Fitting a minibinder to an SprT-like protein

A loop tyrosine, with an arginine for a neighbour, stands out in a site crowded with positive charge. It belongs to our target, Protein SprT-like from Lactobacillales, possibly just one domain of it.

The target sequence: MLTNQELTAKVKEISLTYFKQSFDHEAKWNQRLRTTGGRFFPKDLHLDFNPKMAELKDFEGVILHELTHYHLYRSKRGYKHRDADFKRLLSQVGGLRYAPSVIDKKIKYYYSCQNCGQLYPRQRKIDTKKYRCGKCRGKLILKTSGN

The starting design, an 80-residue minibinder: MNLLRFRGARDWGDLEDDVMERLNRRFGLTERQQDDLLDQLTGARYGIDPLLIPADLEIDPDLEFDFAVRVNGRYFFIKP

Modelled complex:
């Protein structure tokens, strides 16, 4: 897996290729991210990326997404997802609107909501007496734990 | 009641931005708290493993919501 320095070099290369503008700040891996692909930080202009994205063929699209925020912010234009400038530039460079979904290999238990069918993959067992489905408040049942 | 309703949200990205902005303004979230909140929102977007809610949490039985997030030990119910 790339180091933070190698990641930054990769982001700089992609920035010049697709935006014709330099990326002058830092890119870092953020291991706290679970489902989020990356983040742009306006305060110091750095980018975070989820290490789980590094192995995906779509990772370049995640980088393009964060660089779209970066370049628009630096140009003092609308850089949030709802802004027309963001949607337009992201489309022009071929970036992904949403990062791909990733599955943690440590999943041992699959629960589902008895009412709505919502799936809850877990490393550890859920205390189903204490917790309910987050979408409909239905009871949770263990589907299969690998027999 | 901790119902968050958002007018004008057209897709998940707009909703995510609005929830992040509103709760960050209310609580002054740290970067770690922002990461966690964003992960809750993106997890709900994928339809995989949305936040569970406590069975003993008192909620209006007629409350309509799509999912919940948890910030500073409090549950907030999202209805786009």
């Amino acid at each position: 897996m790339l180091t933070n320095q190698e990641l930054t070099a990769k982001v700089k290369e992609i920035s010049l290729t697709y935006f014709k503008q330099s990326f002058d700040h830092e890119a870092k891996w953020n291991q706290r991210l679970r489902t989020t692909g990356g983040r742009f930080f306006p305060k110091d202009l750095h980018l975070d990326f989820n290490p789980k994205m590094a192995e995906l063929k779509d990772f370049e699209g995640v980088i393009l997404h964060e660089l779209t925020h970066y370049h628009l912010y630096r140009s003092k234009r609308g850089y949030k997802h709802r802004d027309a400038d963001f949607k337009r530039l992201l489309s022009q460079v071929g970036g992904l609107r949403y990062a791909p979904s990733v599955i943690d290999k440590k999943i041992k238990y699959y629960y589902s909501c008895q009412n709505c069918g919502q799936l809850y993959p877990r490393q550890r067992k859920i205390d189903t007496k204490k917790y309910r489905c987050g979408k409909c408040r239905g009871k949770l049942i263990l589907k299969t734990s690998g027999n | 009641m901790n119902l968050l309703r958002f007018r004008g949200a057209r897709d998940w990205g707009d909703l995510e931005d609005d929830v992040m902005e509103r709760l960050n303004r209310r609580f002054g979230l740290t970067e770690r708290q922002q990461d966690d909140l964003l992960d809750q929102l993106t997890g709900a977007r994928y339809g995989i493993d949305p936040l569970l809610i406590p069975a003993d949490l008192e909620i209006d039985p007629d409350l309509e919501f799509d999912f919940a997030v948890r910030v500073n030990g409090r549950y907030f119910f999202i209805k786009p």

Every structure here is computed, and every change in binding is a model's prediction rather than a measurement. Each round applies a pair of binder edits to the baseline, the best design so far.

1. What comes of D17N/P50T, in the first helix and the long loop after the second? Computed binding goes down sharply. The binder's Asp17 hydrogen bonds to both the side chain and backbone of the target's His81, while Asn keeps only the side-chain bond. Thr50 reaches the target's Arg122 but gives up proline's contact with Gln118, and the binder's neighbouring Asp49 loses its salt bridge. Either edit could be responsible.

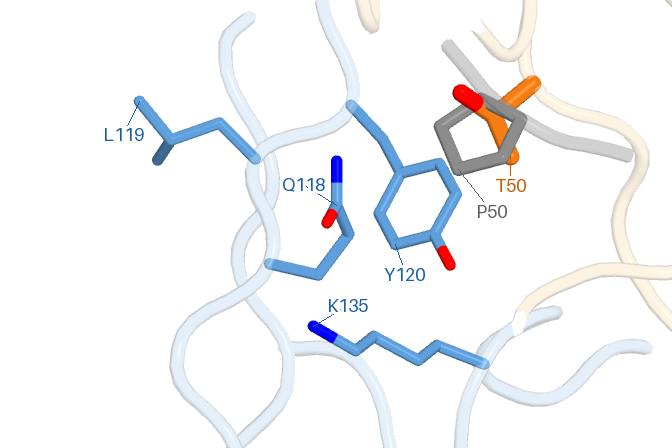
P50T near the target's Gln118, Leu119 and Tyr120, with the old side chain in gray, the new one in orange and target residues in blue. Each close-up shows one of several predicted models, with close polar atoms joined by dashes; the description keeps to bonds found in a majority of the models.

2. How does the second helix take D39A/Q40M? The design is predicted to bind far more weakly. The binder's Asp39 hydrogen bonds to the target's backbone from Arg34 through Thr36 and forms a salt bridge with Arg34. Alanine holds none of this. The binder's Gln40 only grazes the target to begin with, so the missing carboxylate is the likelier cause.

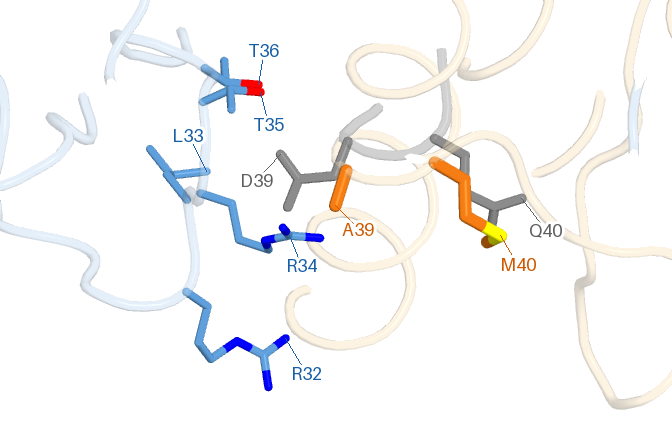
D39A/Q40M beside the target's loop from Arg32 to Thr36.

3. Is there room for two tryptophans, D18W/A55W? Computed binding is essentially unchanged, and the baseline stays. Trp18 forfeits the salt bridge to the target's Arg82, though the binder's Asp14 picks one up. In the long loop, Trp55 keeps alanine's backbone bond to the target's Lys130 and spreads over Lys129, Tyr131 and Lys139. Gain and loss may cancel, or neither may matter much.

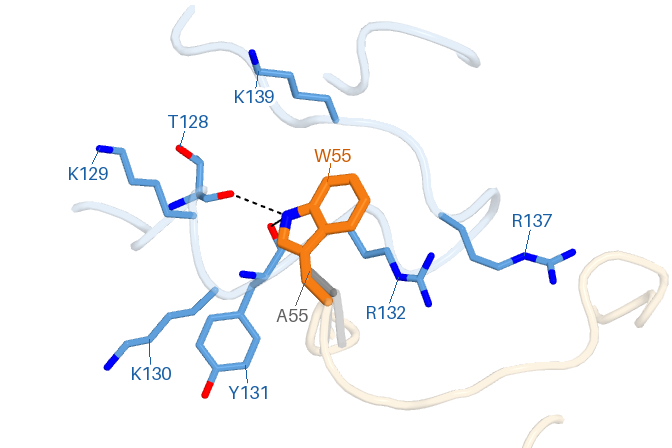
A55W with the target's Thr128 to Arg132 and Lys139.

4. What about D39M/A68T, which also reaches into a binder strand? This variant is expected to be a weaker binder. Met39 rests against the target's Leu33, Arg34 and Thr36, but without aspartate's hydrogen bonds or salt bridge. Thr68 adds bonding to the backbone of the target's Gly134. Filling the space at 39 seems a poor substitute for satisfying the loop's polar groups.

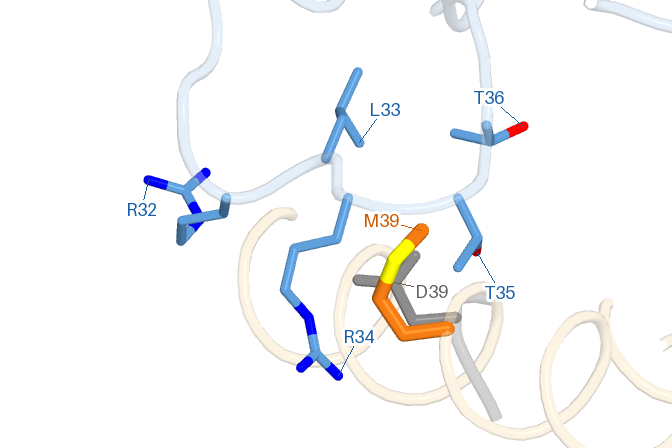
D39M against the target's Leu33, Arg34, Thr35 and Thr36.

5. Does the first helix accept D14K/M20I? Computed binding goes down a long way. Lys14 lies against the target's Arg82 just as aspartate does, but brings positive charge to an already basic patch, a plausible penalty. Ile20 loses methionine's faint contact with the target's Arg39, and the binder's Trp12 comes off the target's Tyr98.

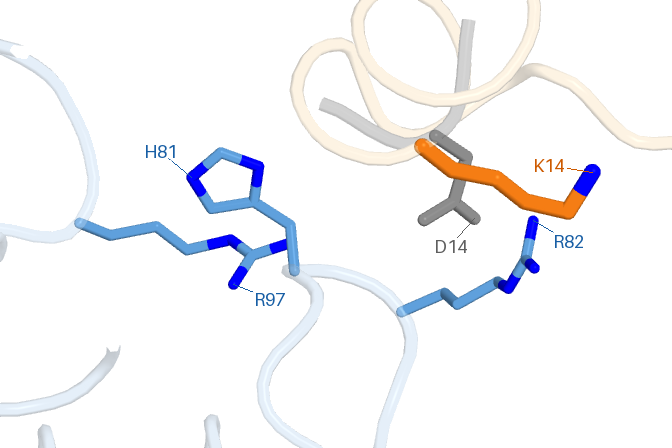
D14K near the target's His81, Arg82 and Arg97.

6. And a tyrosine in each helix, G13Y/D35Y? The pair is predicted to bind more weakly. Tyr13 touches the target's His65, His81, Arg97 and Tyr98, but lacks glycine's backbone bond to Tyr98. Tyr35 trades salt bridges with the target's Arg32 and Arg39 for contact with Phe41 and a hydrogen bond to Asp48. The added surface apparently does not repay the lost polar contacts.

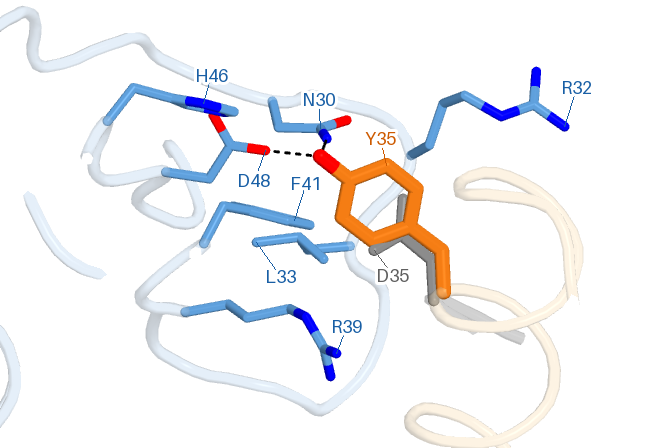
D35Y among the target's Asn30, Arg32, Arg39, Phe41 and Asp48.

7. What happens with R45K/I53S? Computed binding goes down steeply, and the model cannot place the binder with confidence. In the baseline, Arg45 on the second helix leans on the target's Tyr98, while Ile53 in the long loop pairs its backbone with the target's Arg132 and touches Gly134. Without a reliable structure, the contacts cannot explain the drop.

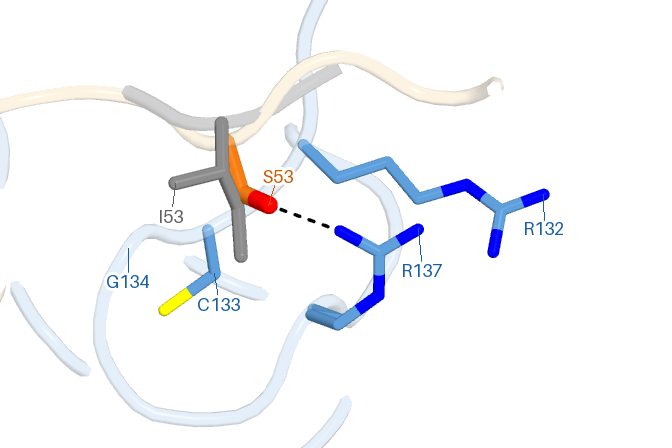
I53S with the target's Arg132, Cys133, Gly134 and Arg137.

8. How do two conservative edits, D18E/Y46F, fare? The result is expected to be a weaker binder. Glu18 preserves the salt bridge to the target's Arg82. Phe46, at the end of the second helix, still meets the target's Ser101 but loses tyrosine's hydrogen bonds to the backbone of Ala99 and Pro100. That suggests a polar group is useful here.

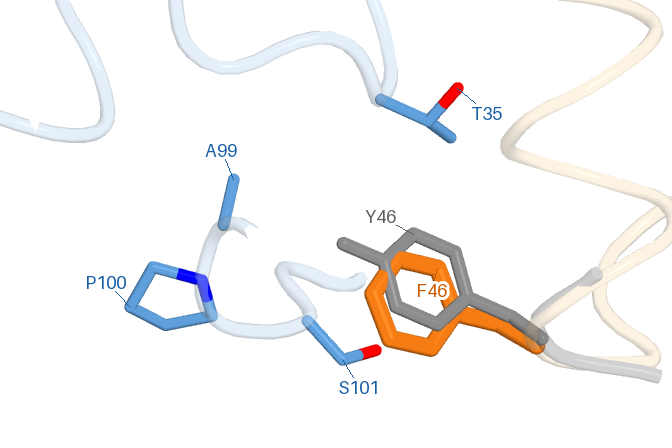
Y46F beside the target's Thr35, Ala99, Pro100 and Ser101.

9. Where does E31S/D35Y lead? This design is predicted to bind much more weakly. Ser31 lets go of the target's Phe41, which glutamate rests against, and Tyr35 again cannot form salt bridges. The binder's Asp39, a helical turn away, also loses part of its hold on the target's loop. Removing two acids beside target arginines probably contributes.

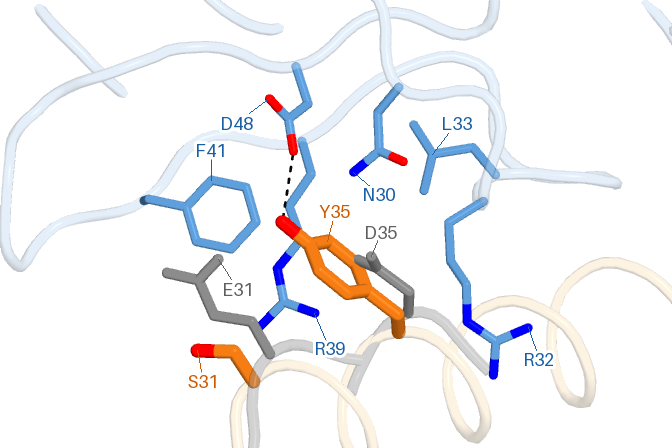
E31S/D35Y near the target's Arg32, Leu33, Arg39, Phe41 and Asp48.

10. Does it go differently with M20F/D35Y? Computed binding goes down heavily here too. Phe20, like methionine, only brushes the target's Arg39. Tyr35 nestles among the target's Arg32, Leu33, Arg39 and Phe41 with no charge to offer the arginines. D35Y is never tested alone, but its showing with three different partners argues for keeping aspartate.

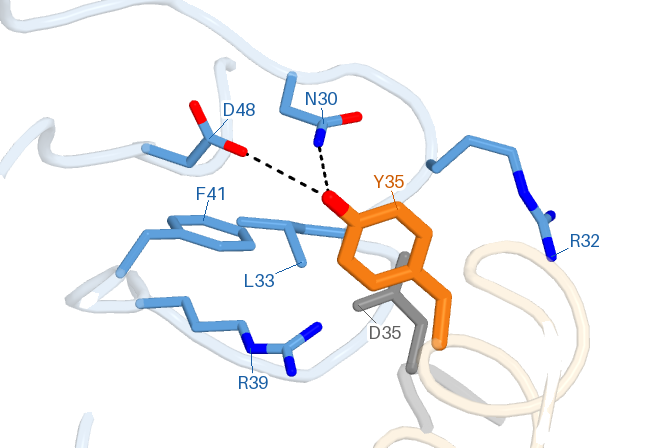
D35Y surrounded by the target's Arg32, Leu33, Arg39 and Phe41.

11. What does D17N/L57D do? It is expected to make a far weaker binder. Asn17 loses aspartate's hydrogen bonds and scarcely reaches the target's His81. Loop position 57 has no lasting target contact as either residue, though replacing leucine could affect the binder's own fold. As the edit shared with round 1, D17N is the natural suspect.

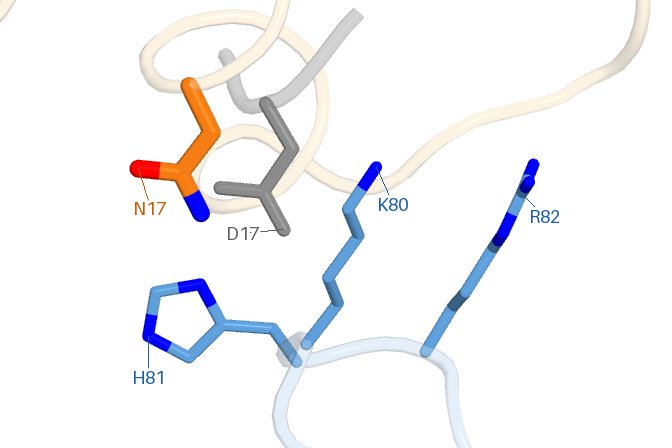
D17N next to the target's Lys80, His81 and Arg82.

12. How about F65Y/A68V, in a later loop and strand? Computed binding goes up, and this becomes the baseline. Tyr65 gives up phenylalanine's contact with the target's Arg137 but hydrogen bonds to the backbone of Gly134 and Lys135, presumably through its hydroxyl. Val68 settles against the target's Gly134, which alanine hardly reaches. Both could help, since glycine leaves its backbone open to close approach.

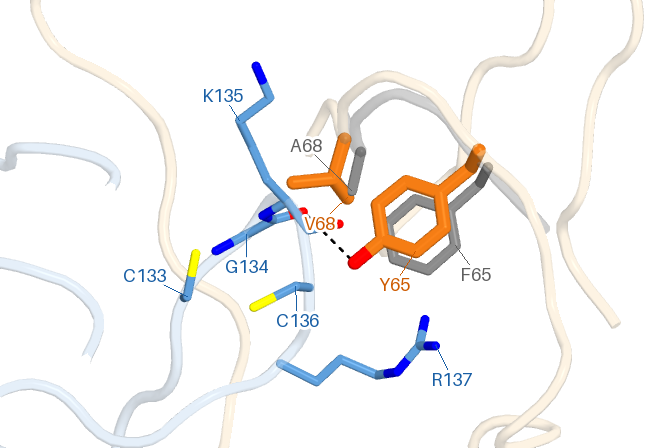
F65Y/A68V alongside the target's Gly134, Lys135 and Arg137.

13. What follows from G43S/Y46N, late in the second helix? The design is predicted to bind more tightly, so both edits join the baseline. Ser43 hydrogen bonds to the target's Thr35, replacing a bond from glycine's backbone. Asn46 swaps tyrosine's bond to the target's Ala99 backbone for one to Ser101. Taken with round 8, this hints that hydrogen bonding matters more at 46 than a ring does.

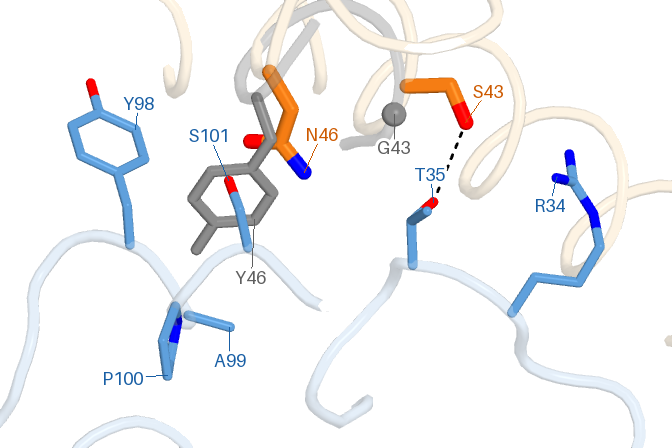
G43S/Y46N with the target's Thr35, Ala99, Pro100 and Ser101.

14. Can the helices accommodate M20I/R45F? Computed binding goes down. Phe45 lies against the target's Tyr98, as arginine does, yet the binder's Gly13 loses its backbone bond to that tyrosine. Ile20 again loses touch with the target's Arg39. The contact changes are modest and do not single out either edit.

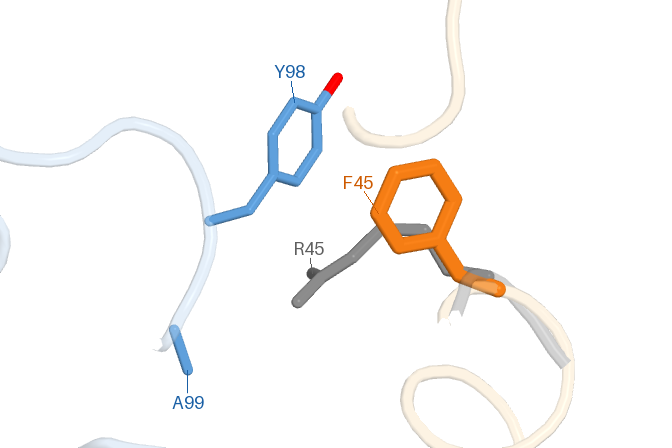
R45F beside the target's Tyr98 and Ala99.

15. What is the effect of two aspartates, E21D/A55D? Computed binding holds about level, and the baseline is retained. Asp21 keeps glutamate's salt bridge to the target's Lys80. Asp55 keeps the backbone bond to the target's Lys130 and adds a salt bridge to Arg132. Alanine, tryptophan and aspartate all preserve that backbone bond, which may explain why position 55 seems so tolerant.

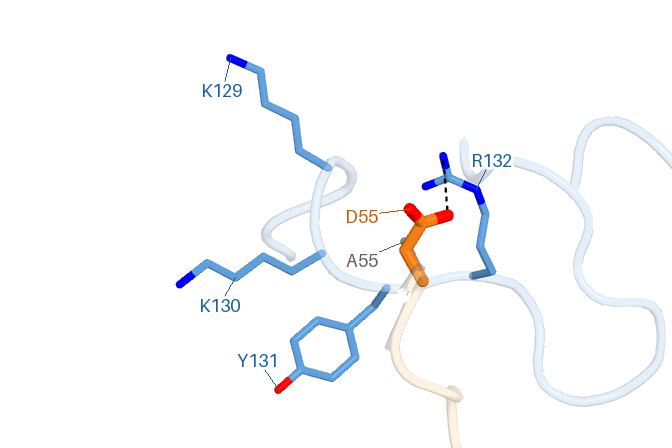
A55D near the target's Lys130, Tyr131 and Arg132.

16. What about phenylalanines in two loops, R10F/G47F? This version is predicted to bind more weakly. Phe10 removes a positive charge near the target's Arg82 and Lys87, but also arginine's hydrogen bond to the Arg82 backbone. Phe47 only skims the target's Gln118, losing glycine's backbone bond to it. The turn out of the second helix may need glycine's flexibility.

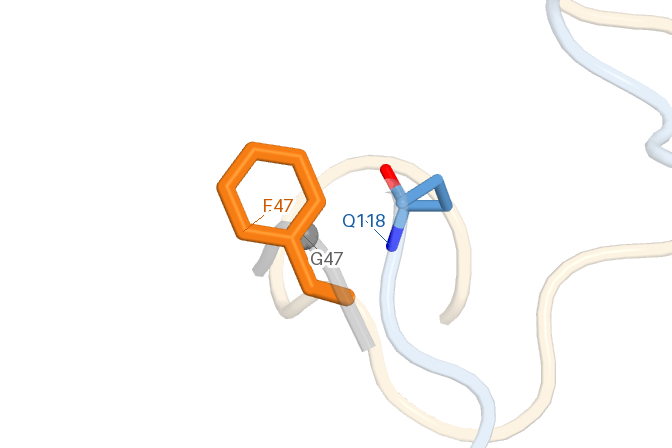
G47F next to the target's Gln118.

17. How does Q34E/L41I play out in the second helix? It is expected to be a stronger binder and takes over as the baseline. Glu34 turns glutamine's hydrogen bond with the target's Arg39 into a salt bridge, while position 41 stays out of steady contact. Farther off, the binder's Asp14 pairs with the target's Arg97, though the salt bridge to Lys80 lapses. The new charge is the likelier contributor, but it is not tested alone.

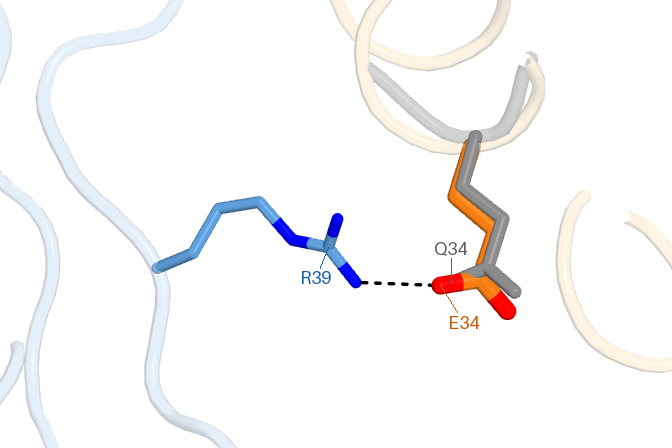
Q34E facing the target's Arg39.

18. What comes of D39T/P54E? Computed binding goes down. Thr39 keeps contact with the target's Arg34 and a backbone bond to Thr35, but loses the rest of aspartate's network. In the long loop, Glu54 moves up against the target's Tyr131. Like alanine and methionine, threonine seems unable to stand in for the carboxylate at 39.

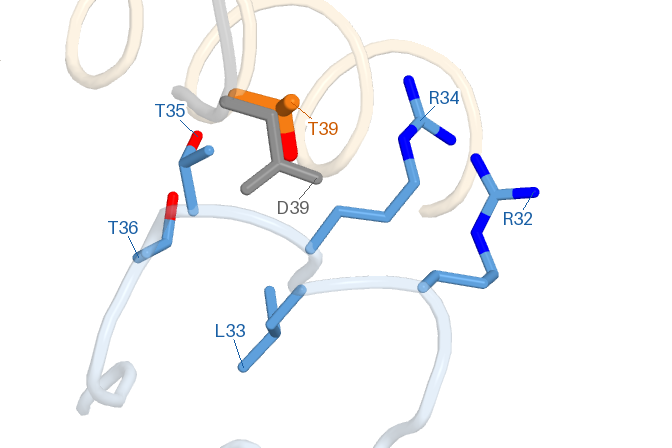
D39T beside the target's Arg34, Thr35 and Thr36.

19. And D14E/P50V? The design is predicted to bind far more weakly. The longer Glu14 pairs with the target's Lys87 instead of Arg97, and the binder's Gly13 shifts its backbone bond from the target's Tyr98 to His81. Val50 keeps proline's contacts with the target's Gln118 and Tyr120. A displaced first helix or a looser loop could be the cause, though the contacts cannot say which.

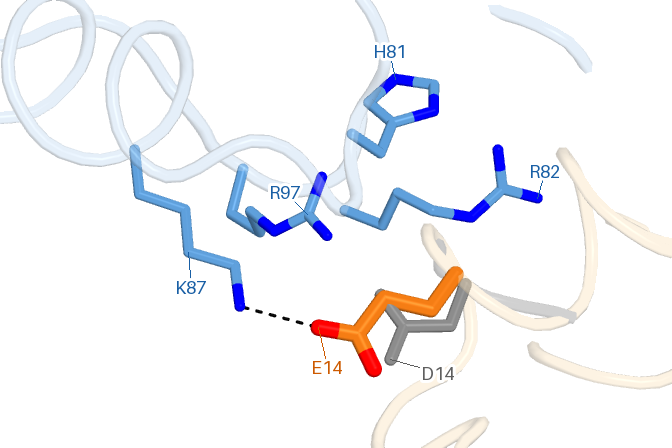
D14E among the target's His81, Arg82, Lys87 and Arg97.

The best design overall comes from round 17 and carries Q34E/L41I/G43S/Y46N/F65Y/A68V. It is predicted to bind much more tightly than the starting design, with a confidently modelled interface.

Its sequence: MNLLRFRGARDWGDLEDDVMERLNRRFGLTERQEDDLLDQITSARNGIDPLLIPADLEIDPDLEYDFVVRVNGRYFFIKP

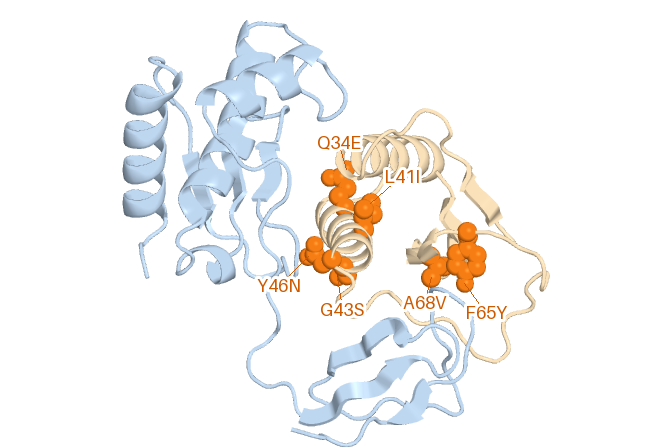
The whole final complex, with the target in pale blue, the binder in pale orange and side chains that differ from the start as orange spheres.

So what does this target want? The predictions favor an acidic face on the binder's second helix: Asp39 against the target's Arg34 to Thr36 loop, Asp35 between its Arg32 and Arg39, and Glu34 also meeting its Arg39. Small polar side chains suit the end of that helix, with Ser43 and Asn46 bonding to the target's Thr35 and Ser101. On the first helix, they favor the short acids Asp14 and Asp17, facing the target's His81, Arg82 and Arg97.

The binder's Trp12 and Arg45 lean on the target's Tyr98. Beyond the helices, Pro50, Leu52 and Ile53 provide nonpolar and backbone contact along the target's Tyr120 and Tyr131 to Gly134, while Tyr65 and Val68 cover that glycine. Position 55 looks permissive.

Since edits always come in pairs, individual credit remains an inference. Still, the predictions argue against neutralizing the acids at 17, 35 or 39, reversing or lengthening the one at 14, putting bulk on Gly13 or Gly47, and replacing Pro50. Above all, they favor keeping well-placed hydrogen bonds and salt bridges over trading them for more contact surface.